Design review of a minibinder against an XRE family transcriptional regulator

The target is an XRE family transcriptional regulator, or possibly one domain of it.

Target sequence: MKTAIDERILSLPRYLKKNGKIKRIQEFYDEVGISKQRFNKIKKQDISDINAHFTVEQIHKIGKAYDIDFNWIFGRADAEIKTKSKQ

Starting minibinder: MSKEEIKDKIAELSAKSMQRAPEEKIEERGAHWAEIEIIIVNALSKNKKLSKEDLSRIEELYAKISSVLTEEEKKEFLELLKKV

The predicted pose of the binder on its target:
């Protein structure tokens, strides 16, 4: 069963590509330290009777690497995806 | 209460806790809630009760993050744990 955190992180590669932060999805996998295979396992876990989740270490790397607001990553229902400001 | 409802209500408590966290504690508090949520959703997906080890780990993590919750929110969390 995917967590709200899993769902938000699964949406990030497309968002980052659309906003010019990465050119290819493989850059996300490399930066975070996750394989494409593991990423897809997490994506499909509701279909394929498995439990796979992003690790805390991976979540931390994502937030730091792309300056993603951890309040958004950690599942506020009304939070908007945003990078940290230059402040 | 459905599995999805339990998951969503735990995520709501996490969000309230995160809103009240000092900025310098957000990453640590988020990591603790993330682990709690993973333990709970894994149990829900397997239709298994939380193990002794799972409960002990949740209690350890919860002790680090529960101080900013109201008494009503703490009661809600404990009631949700009983339903897992």
């Amino acid at each position: 069963m995917k967590t709200a955190i899993d769902e938000r992180i699964l949406s990030l590669p497309r968002y980052l590509k659309k906003n010019g932060k990465i050119k290819r999805i493989q850059e996300f996998y490399d930066e975070v330290g996750i394989s494409k295979q593991r990423f897809n396992k997490i994506k499909k876990q509701d279909i394929s009777d498995i439990n796979a989740h992003f690790t805390v270490e991976q979540i931390h790397k994502i937030g730091k690497a792309y300056d993603i607001d951890f309040n958004w990553i950690f599942g506020r229902a009304d939070a908007e995806i945003k990078t940290k400001s230059k402040q | 209460m459905s599995k999805e409802e339990i998951k969503d209500k735990i995520a709501e408590l996490s969000a309230k806790s995160m809103q009240r966290a000092p900025e310098e504690k957000i990453e640590e508090r988020g990591a603790h809630w993330a682990e709690i949520e993973i333990i709970i959703v894994n149990a829900l997906s397997k239709n298994k009760k939380l193990s002794k080890e799972d409960l002990s780990r949740i209690e350890e993590l919860y002790a680090k993050i529960s101080s900013v919750l109201t008494e009503e929110e703490k009661k809600e969390f404990l009631e949700l744990l009983k339903k897992v």

Every structure, gain, loss and tie described here is computed rather than measured.

Round 1 changes the binder's second helix, with valine in place of Ile26 and serine in place of Ala34, and predicted binding goes down. Ile26 rests against the target's Phe70 and Asn71, while Ala34 grazes its Ile5, Ile59 and Phe74. The variant has no reliable pose. Both mutations remove nonpolar surface from a greasy patch, a plausible cause, and the starting design remains the parent sequence.

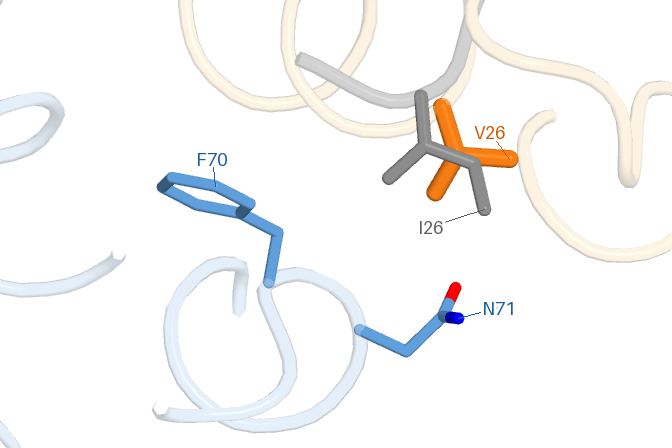
Valine in place of Ile26 near target Phe70 and Asn71, overlaid on the parent's pose, with the old side chain gray, the new one orange and target residues blue. These views use one predicted model apiece and draw its polar contacts as dashes; a bond that most other predictions lack is treated as absent in the text.

For round 2, arginine in place of Lys46, the predicted call is that binding is flat. Either side chain only brushes the target's Asn51, suggesting a peripheral position. Binder Glu27 loses its salt bridge to target Lys64 at no evident cost. The parent sequence stays.

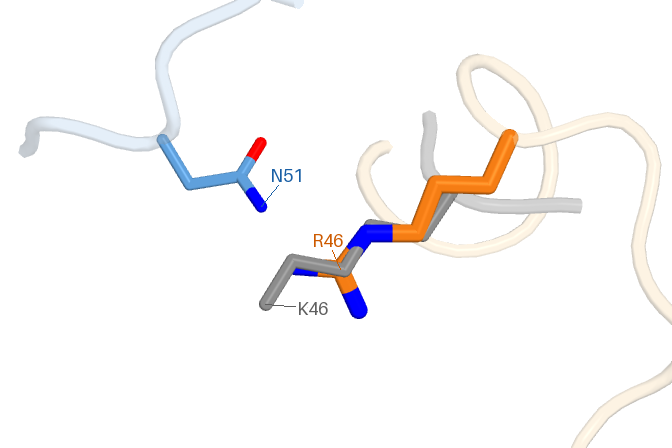
Arginine in place of Lys46, beside target Asn51.

Round 3 brings lysine in place of Gln19 and glutamate in place of Ile38, which leave modelled binding about the same. Position 19 goes from grazing target Arg76 to hydrogen bonding with it through backbone, while position 38 loses its packing on target His53. The binder also sits differently, so this is no clean trade of contacts. Neither mutation is kept.

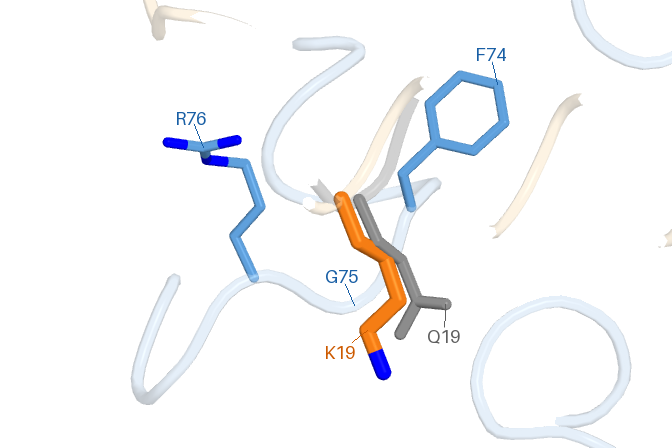
Lysine in place of Gln19 near target Phe74, Gly75 and Arg76, with the old binder overlaid on the new pose.

With tyrosine in place of Lys7 and glutamate in place of Ala15, round 4 seemingly has lower predicted affinity than the parent sequence. In the first helix, Lys7 lies against target Met1 and hydrogen bonds to the target's Lys2 backbone, and Ala15 sits close to target Gly75. No dependable pose emerges. Losing the flexible cation or crowding the target's loop could be responsible, and both mutations are dropped.

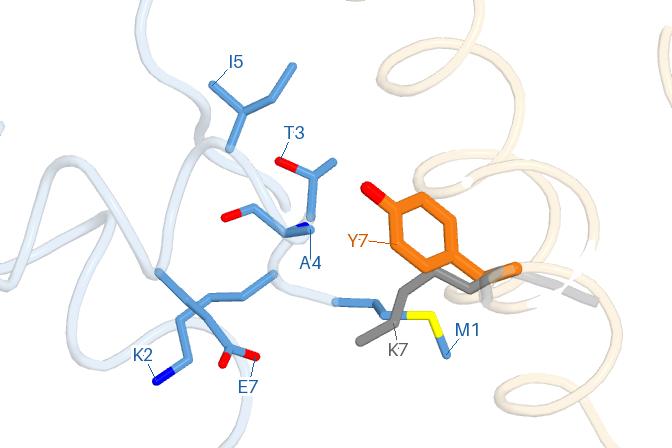
Tyrosine in place of Lys7 near target Met1, Lys2 and Glu7, overlaid on the parent's pose.

A note on round 5, glutamine in place of Lys3 and leucine in place of Ile38: predicted binding falls. The original residues lean on target Met1 and His53 respectively. The variant's placement is uncertain, so contacts cannot explain the drop. The parent sequence stands.

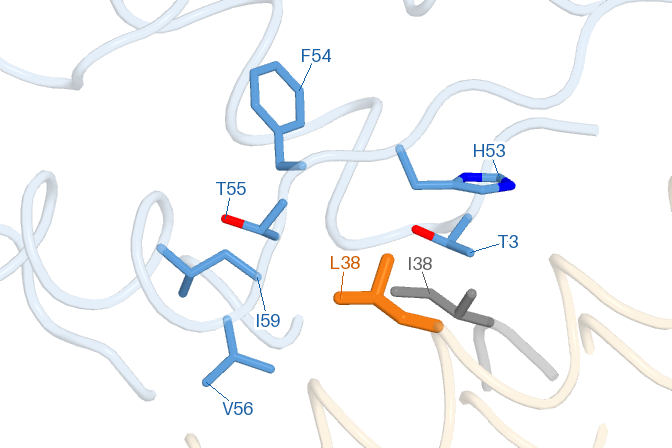
Leucine in place of Ile38, near target Thr3, His53 and Val56.

The call for round 6, valine in place of Ala34 and aspartate in place of Asn42, is that computed binding is up. Valine packs against target Ile5 and Phe74, which alanine hardly reaches, and probably fills spare hydrophobic space. Aspartate preserves asparagine's contact with target Asn51 and hydrogen bond to His53. Elsewhere, binder Lys7 gains a salt bridge to target Glu7, Leu44 meets target Met1, and Glu27 loses its bridge. The pair shares the credit and enters the parent sequence.

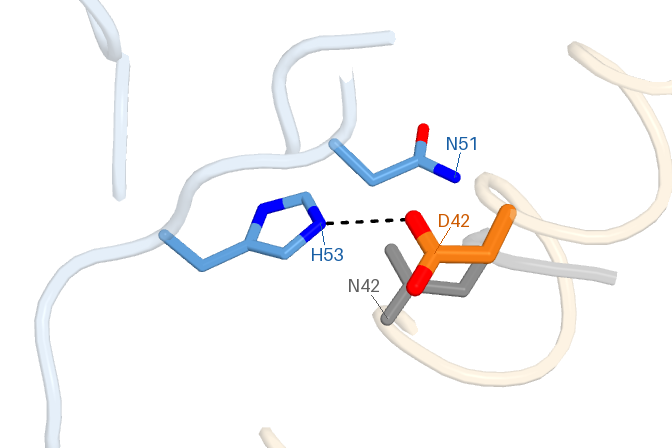
Aspartate in place of Asn42, beside target Asn51 and His53.

Round 7 takes up alanine in place of Glu37 and asparagine in place of Asp42, which are predicted to hurt binding badly. Glu37 only skims target Thr3, Ala4 and Ile5, while Asp42 hydrogen bonds to target His53. The variant finds no convincing pose. Each mutation removes a negative charge, and either may matter, so both acids stay.

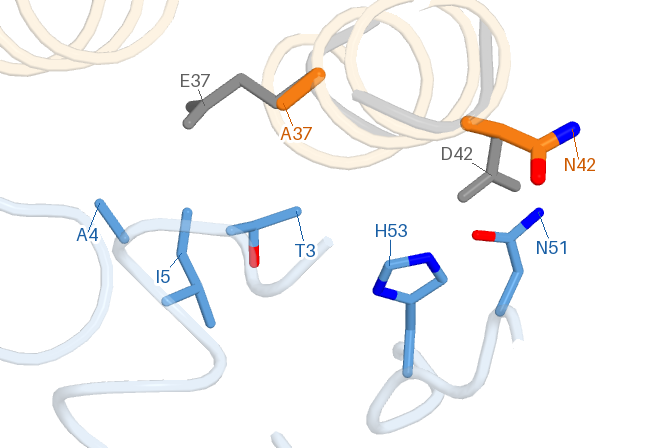
Alanine in place of Glu37 and asparagine in place of Asp42 near target Thr3, Ala4, Ile5, Asn51 and His53, overlaid on the parent's pose.

Given arginine in place of Lys7 and glycine in place of Ala15, round 8 appears to have higher predicted affinity than the parent sequence. Arginine retains lysine's contacts with target Met1, Lys2 and Glu7 and adds Thr3, as its broader charged tip might allow. Glycine gives up packing on target Gly75, perhaps letting the helix settle closer. Binder Gln19 gains hydrogen bonds with target Asn71 and Arg76, and Glu4 meets target Met1. Both mutations carry forward.

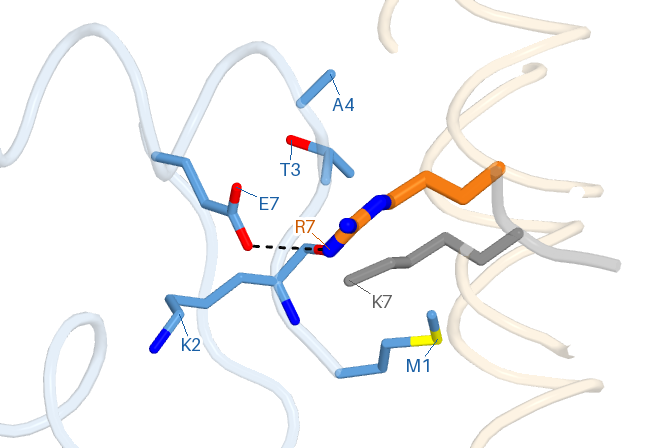
Arginine in place of Lys7, among target Met1, Lys2, Thr3, Ala4 and Glu7.

In round 9, with lysine in place of Glu4, modelled binding goes up. The contacts do not explain it: lysine touches target Met1 less than glutamate does, and binder Gln19 loses both new hydrogen bonds. A longer-range charge effect is possible. Lys4 joins the parent sequence.

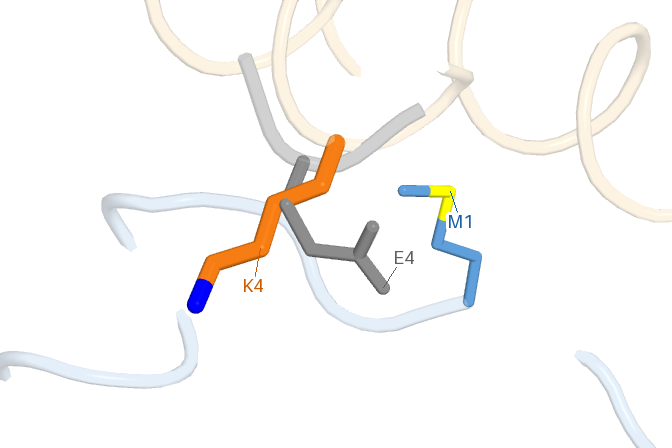
Lysine in place of Glu4, beside target Met1.

For round 10, histidine in place of Arg7 and leucine in place of Val34, the computed call is that binding is sharply down. Histidine keeps only target Met1, losing Thr3, the backbone hydrogen bond and the salt bridge. Leucine keeps target Ile5 and Val56 but loses valine's contacts with Ile59 and Phe74. Short reach at position 7 or poor shape at 34 could each contribute, and neither mutation survives.

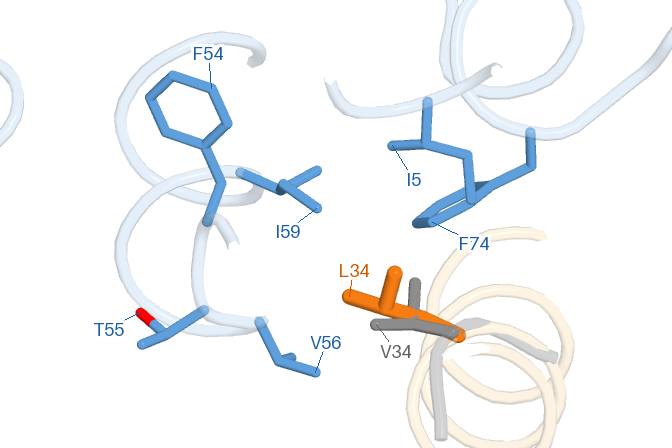
Leucine in place of Val34, near target Ile5, Val56, Ile59 and Phe74.

Round 11 concerns tyrosine in place of Glu23 and histidine in place of Glu27, which make little difference to predicted binding. Tyrosine grazes target Phe70, where glutamate has no stable partner. Histidine keeps the packing on target His60 and Phe70 and adds a hydrogen bond to His60. Such contacts may be worth little when water competes for them. The parent sequence is unchanged.

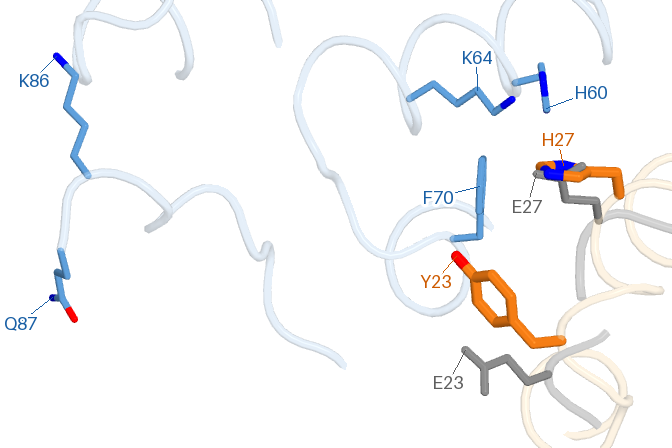
Tyrosine in place of Glu23 and histidine in place of Glu27, near target His60, Lys64 and Phe70.

With tyrosine in place of Ile38 and asparagine in place of Asp42, round 12 shows far lower predicted affinity than the parent sequence. Tyrosine keeps target His53, adds Thr3 and Ile47, and hydrogen bonds to Asp6. Asparagine, however, leaves target Asn51 and His53 and merely brushes Ile47 and Ser48. The ring may displace its neighbour, or the lost charge may matter, as it might in round 7. Both are discarded.

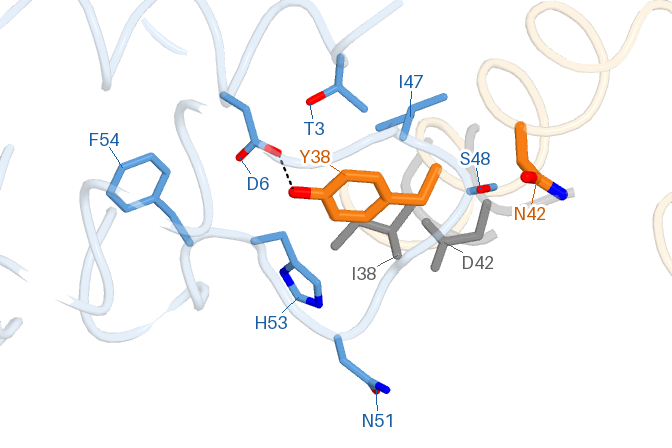
Tyrosine in place of Ile38 and asparagine in place of Asp42, near target Asp6, Ile47, Asn51 and His53.

Round 13 has lysine in place of Arg7 and leucine in place of Ala31, and predicted binding drops steeply. Arg7 holds the target's N-terminal segment and Ala31 lies against target Val56, but the variant has no trustworthy pose. Earlier parents tolerate Lys7, which casts some suspicion on leucine's branched bulk without isolating it. The parent sequence stays.

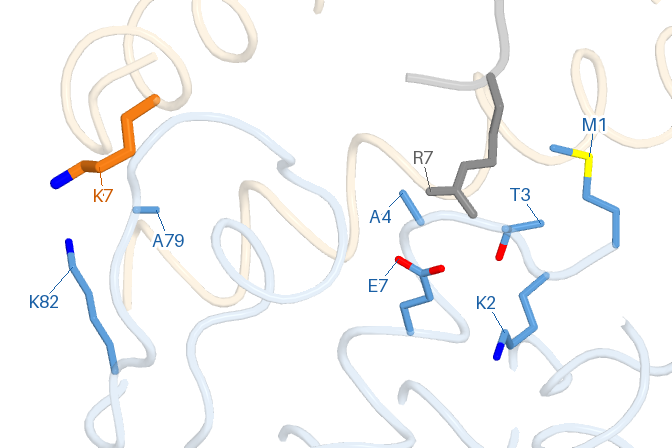
Lysine in place of Arg7 near target Met1, Lys2, Thr3, Ala4 and Glu7, overlaid on the parent's pose.

The call for round 14, isoleucine in place of Gly30 and glutamine in place of Ala31, is that modelled binding is up. Glycine scarcely reaches target Phe74, whereas isoleucine nestles among Val56, Ile59, His60, Phe70 and Phe74, apparently filling a largely hydrophobic hollow. Glutamine keeps the Val56 contact, so size alone is no obstacle at position 31. The first helix gains contacts with target Ala4, Gly75 and Arg76, while a few others lapse, including binder Val34 on target Ile5. Both mutations are adopted.

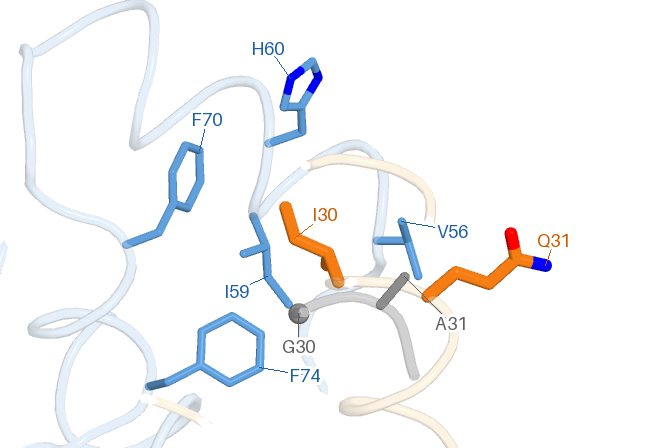
Isoleucine in place of Gly30 and glutamine in place of Ala31, near target Val56, Ile59, His60, Phe70 and Phe74.

Round 15 turns to methionine in place of both Ile38 and Leu44, which is predicted to hurt binding greatly. Position 38 still packs on target His53, and position 44 goes from skimming target Met1 to packing against it. These contacts do not account for the loss, though methionine's flexibility might. The parent sequence is retained.

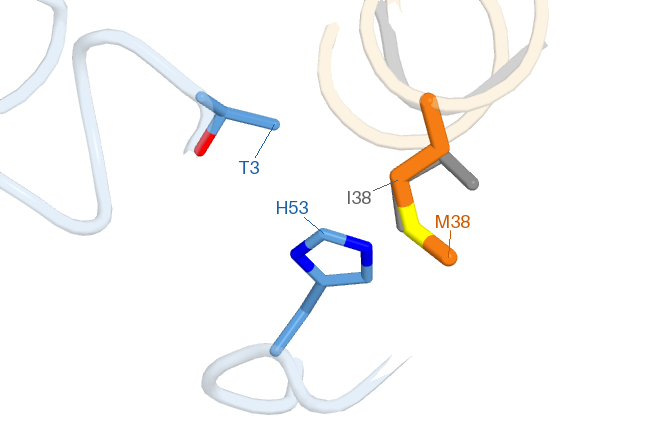
Methionine in place of Ile38, beside target Thr3 and His53.

With aspartate in place of Glu12 and lysine in place of Glu27, round 16 seems to have higher predicted affinity than the parent sequence. The shorter aspartate keeps a hydrogen bond to the target's Ala77 backbone but gives up packing and a salt bridge with Arg76. Lysine stays against target His60 and forms a salt bridge with Glu57, suggesting that positive charge suits this spot. Binder Ser14 also gains a hydrogen bond to the target's Phe74 backbone. The pair enters the parent sequence.

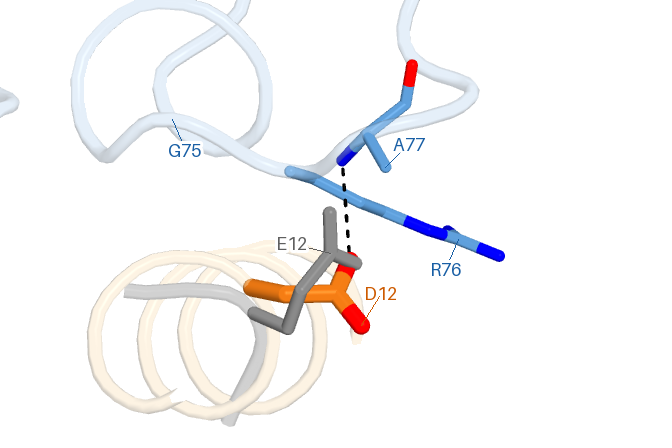
Aspartate in place of Glu12, beside target Gly75, Arg76 and Ala77.

In round 17, with leucine in place of Ala11 and asparagine in place of Glu23, computed binding goes far down. Leucine presses on target Ala4 but loses alanine's light contacts with Phe74, Gly75 and Arg76. Asparagine forfeits the salt bridge Glu23 now makes with target Lys64. Binder Lys16 and Met18 also lose packing on target Arg76 and Phe70, so leucine may wedge the first helix away. Neither mutation is kept.

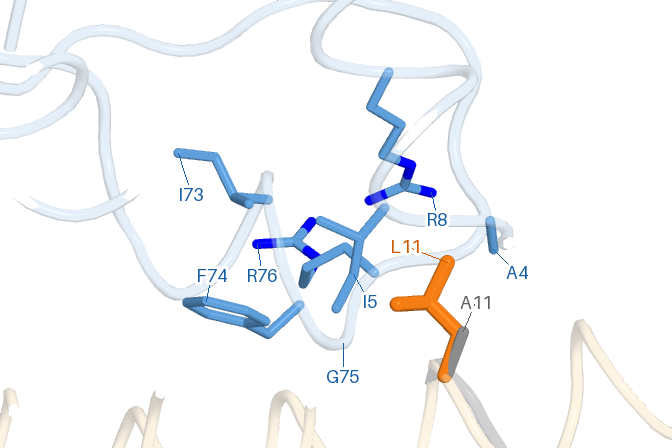
Leucine in place of Ala11, near target Ala4, Phe74, Gly75 and Arg76.

The best design overall comes from round 16, with a confidently modelled interface and far better predicted binding than the start. It carries Lys4, Arg7, Asp12, Gly15, Lys27, Ile30, Gln31, Val34 and Asp42.

Final sequence: MSKKEIRDKIADLSGKSMQRAPEEKIKERIQHWVEIEIIIVDALSKNKKLSKEDLSRIEELYAKISSVLTEEEKKEFLELLKKV

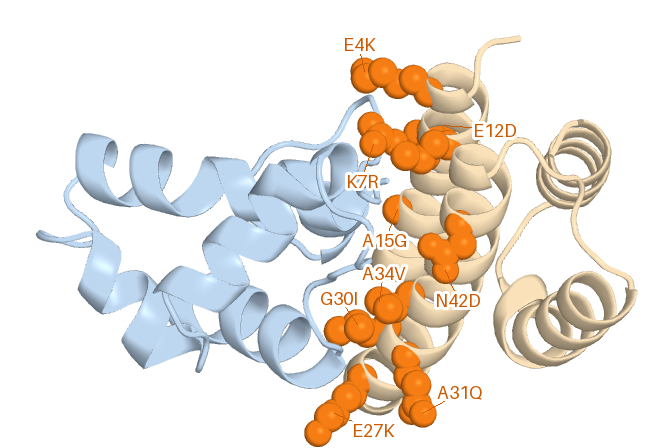
The final complex, with the target pale blue, the binder pale orange and side chains that differ from the start as orange spheres.

The predictions favor nonpolar cover over the target's Val56, Ile59, Phe70 and Phe74, supplied by binder Ile30 and Val34 with Met18, Ile26 and Trp33 around them. At the target's N-terminus they favor arginine at binder position 7, reaching both backbone and Glu7, with Val41 against target Met1 and Thr3 and lysine at binder position 4. Along the edges, binder Lys27 and Glu23 pair with target Glu57 and Lys64, while small polar Asp12 and Ser14 bond to target backbone. Beside target His53, they favor keeping binder Ile38 and Asp42, although the latter makes no steady contact in the final model.

Since most mutations come in pairs, the cautions are tentative. The predictions weigh against rings at binder position 7, larger side chains at 11 and 15, leucine at 31, serine or leucine at 34, and removing the acids at 37 and 42. No replacement for Ile38 accompanies a predicted gain, even one that touches more of the target.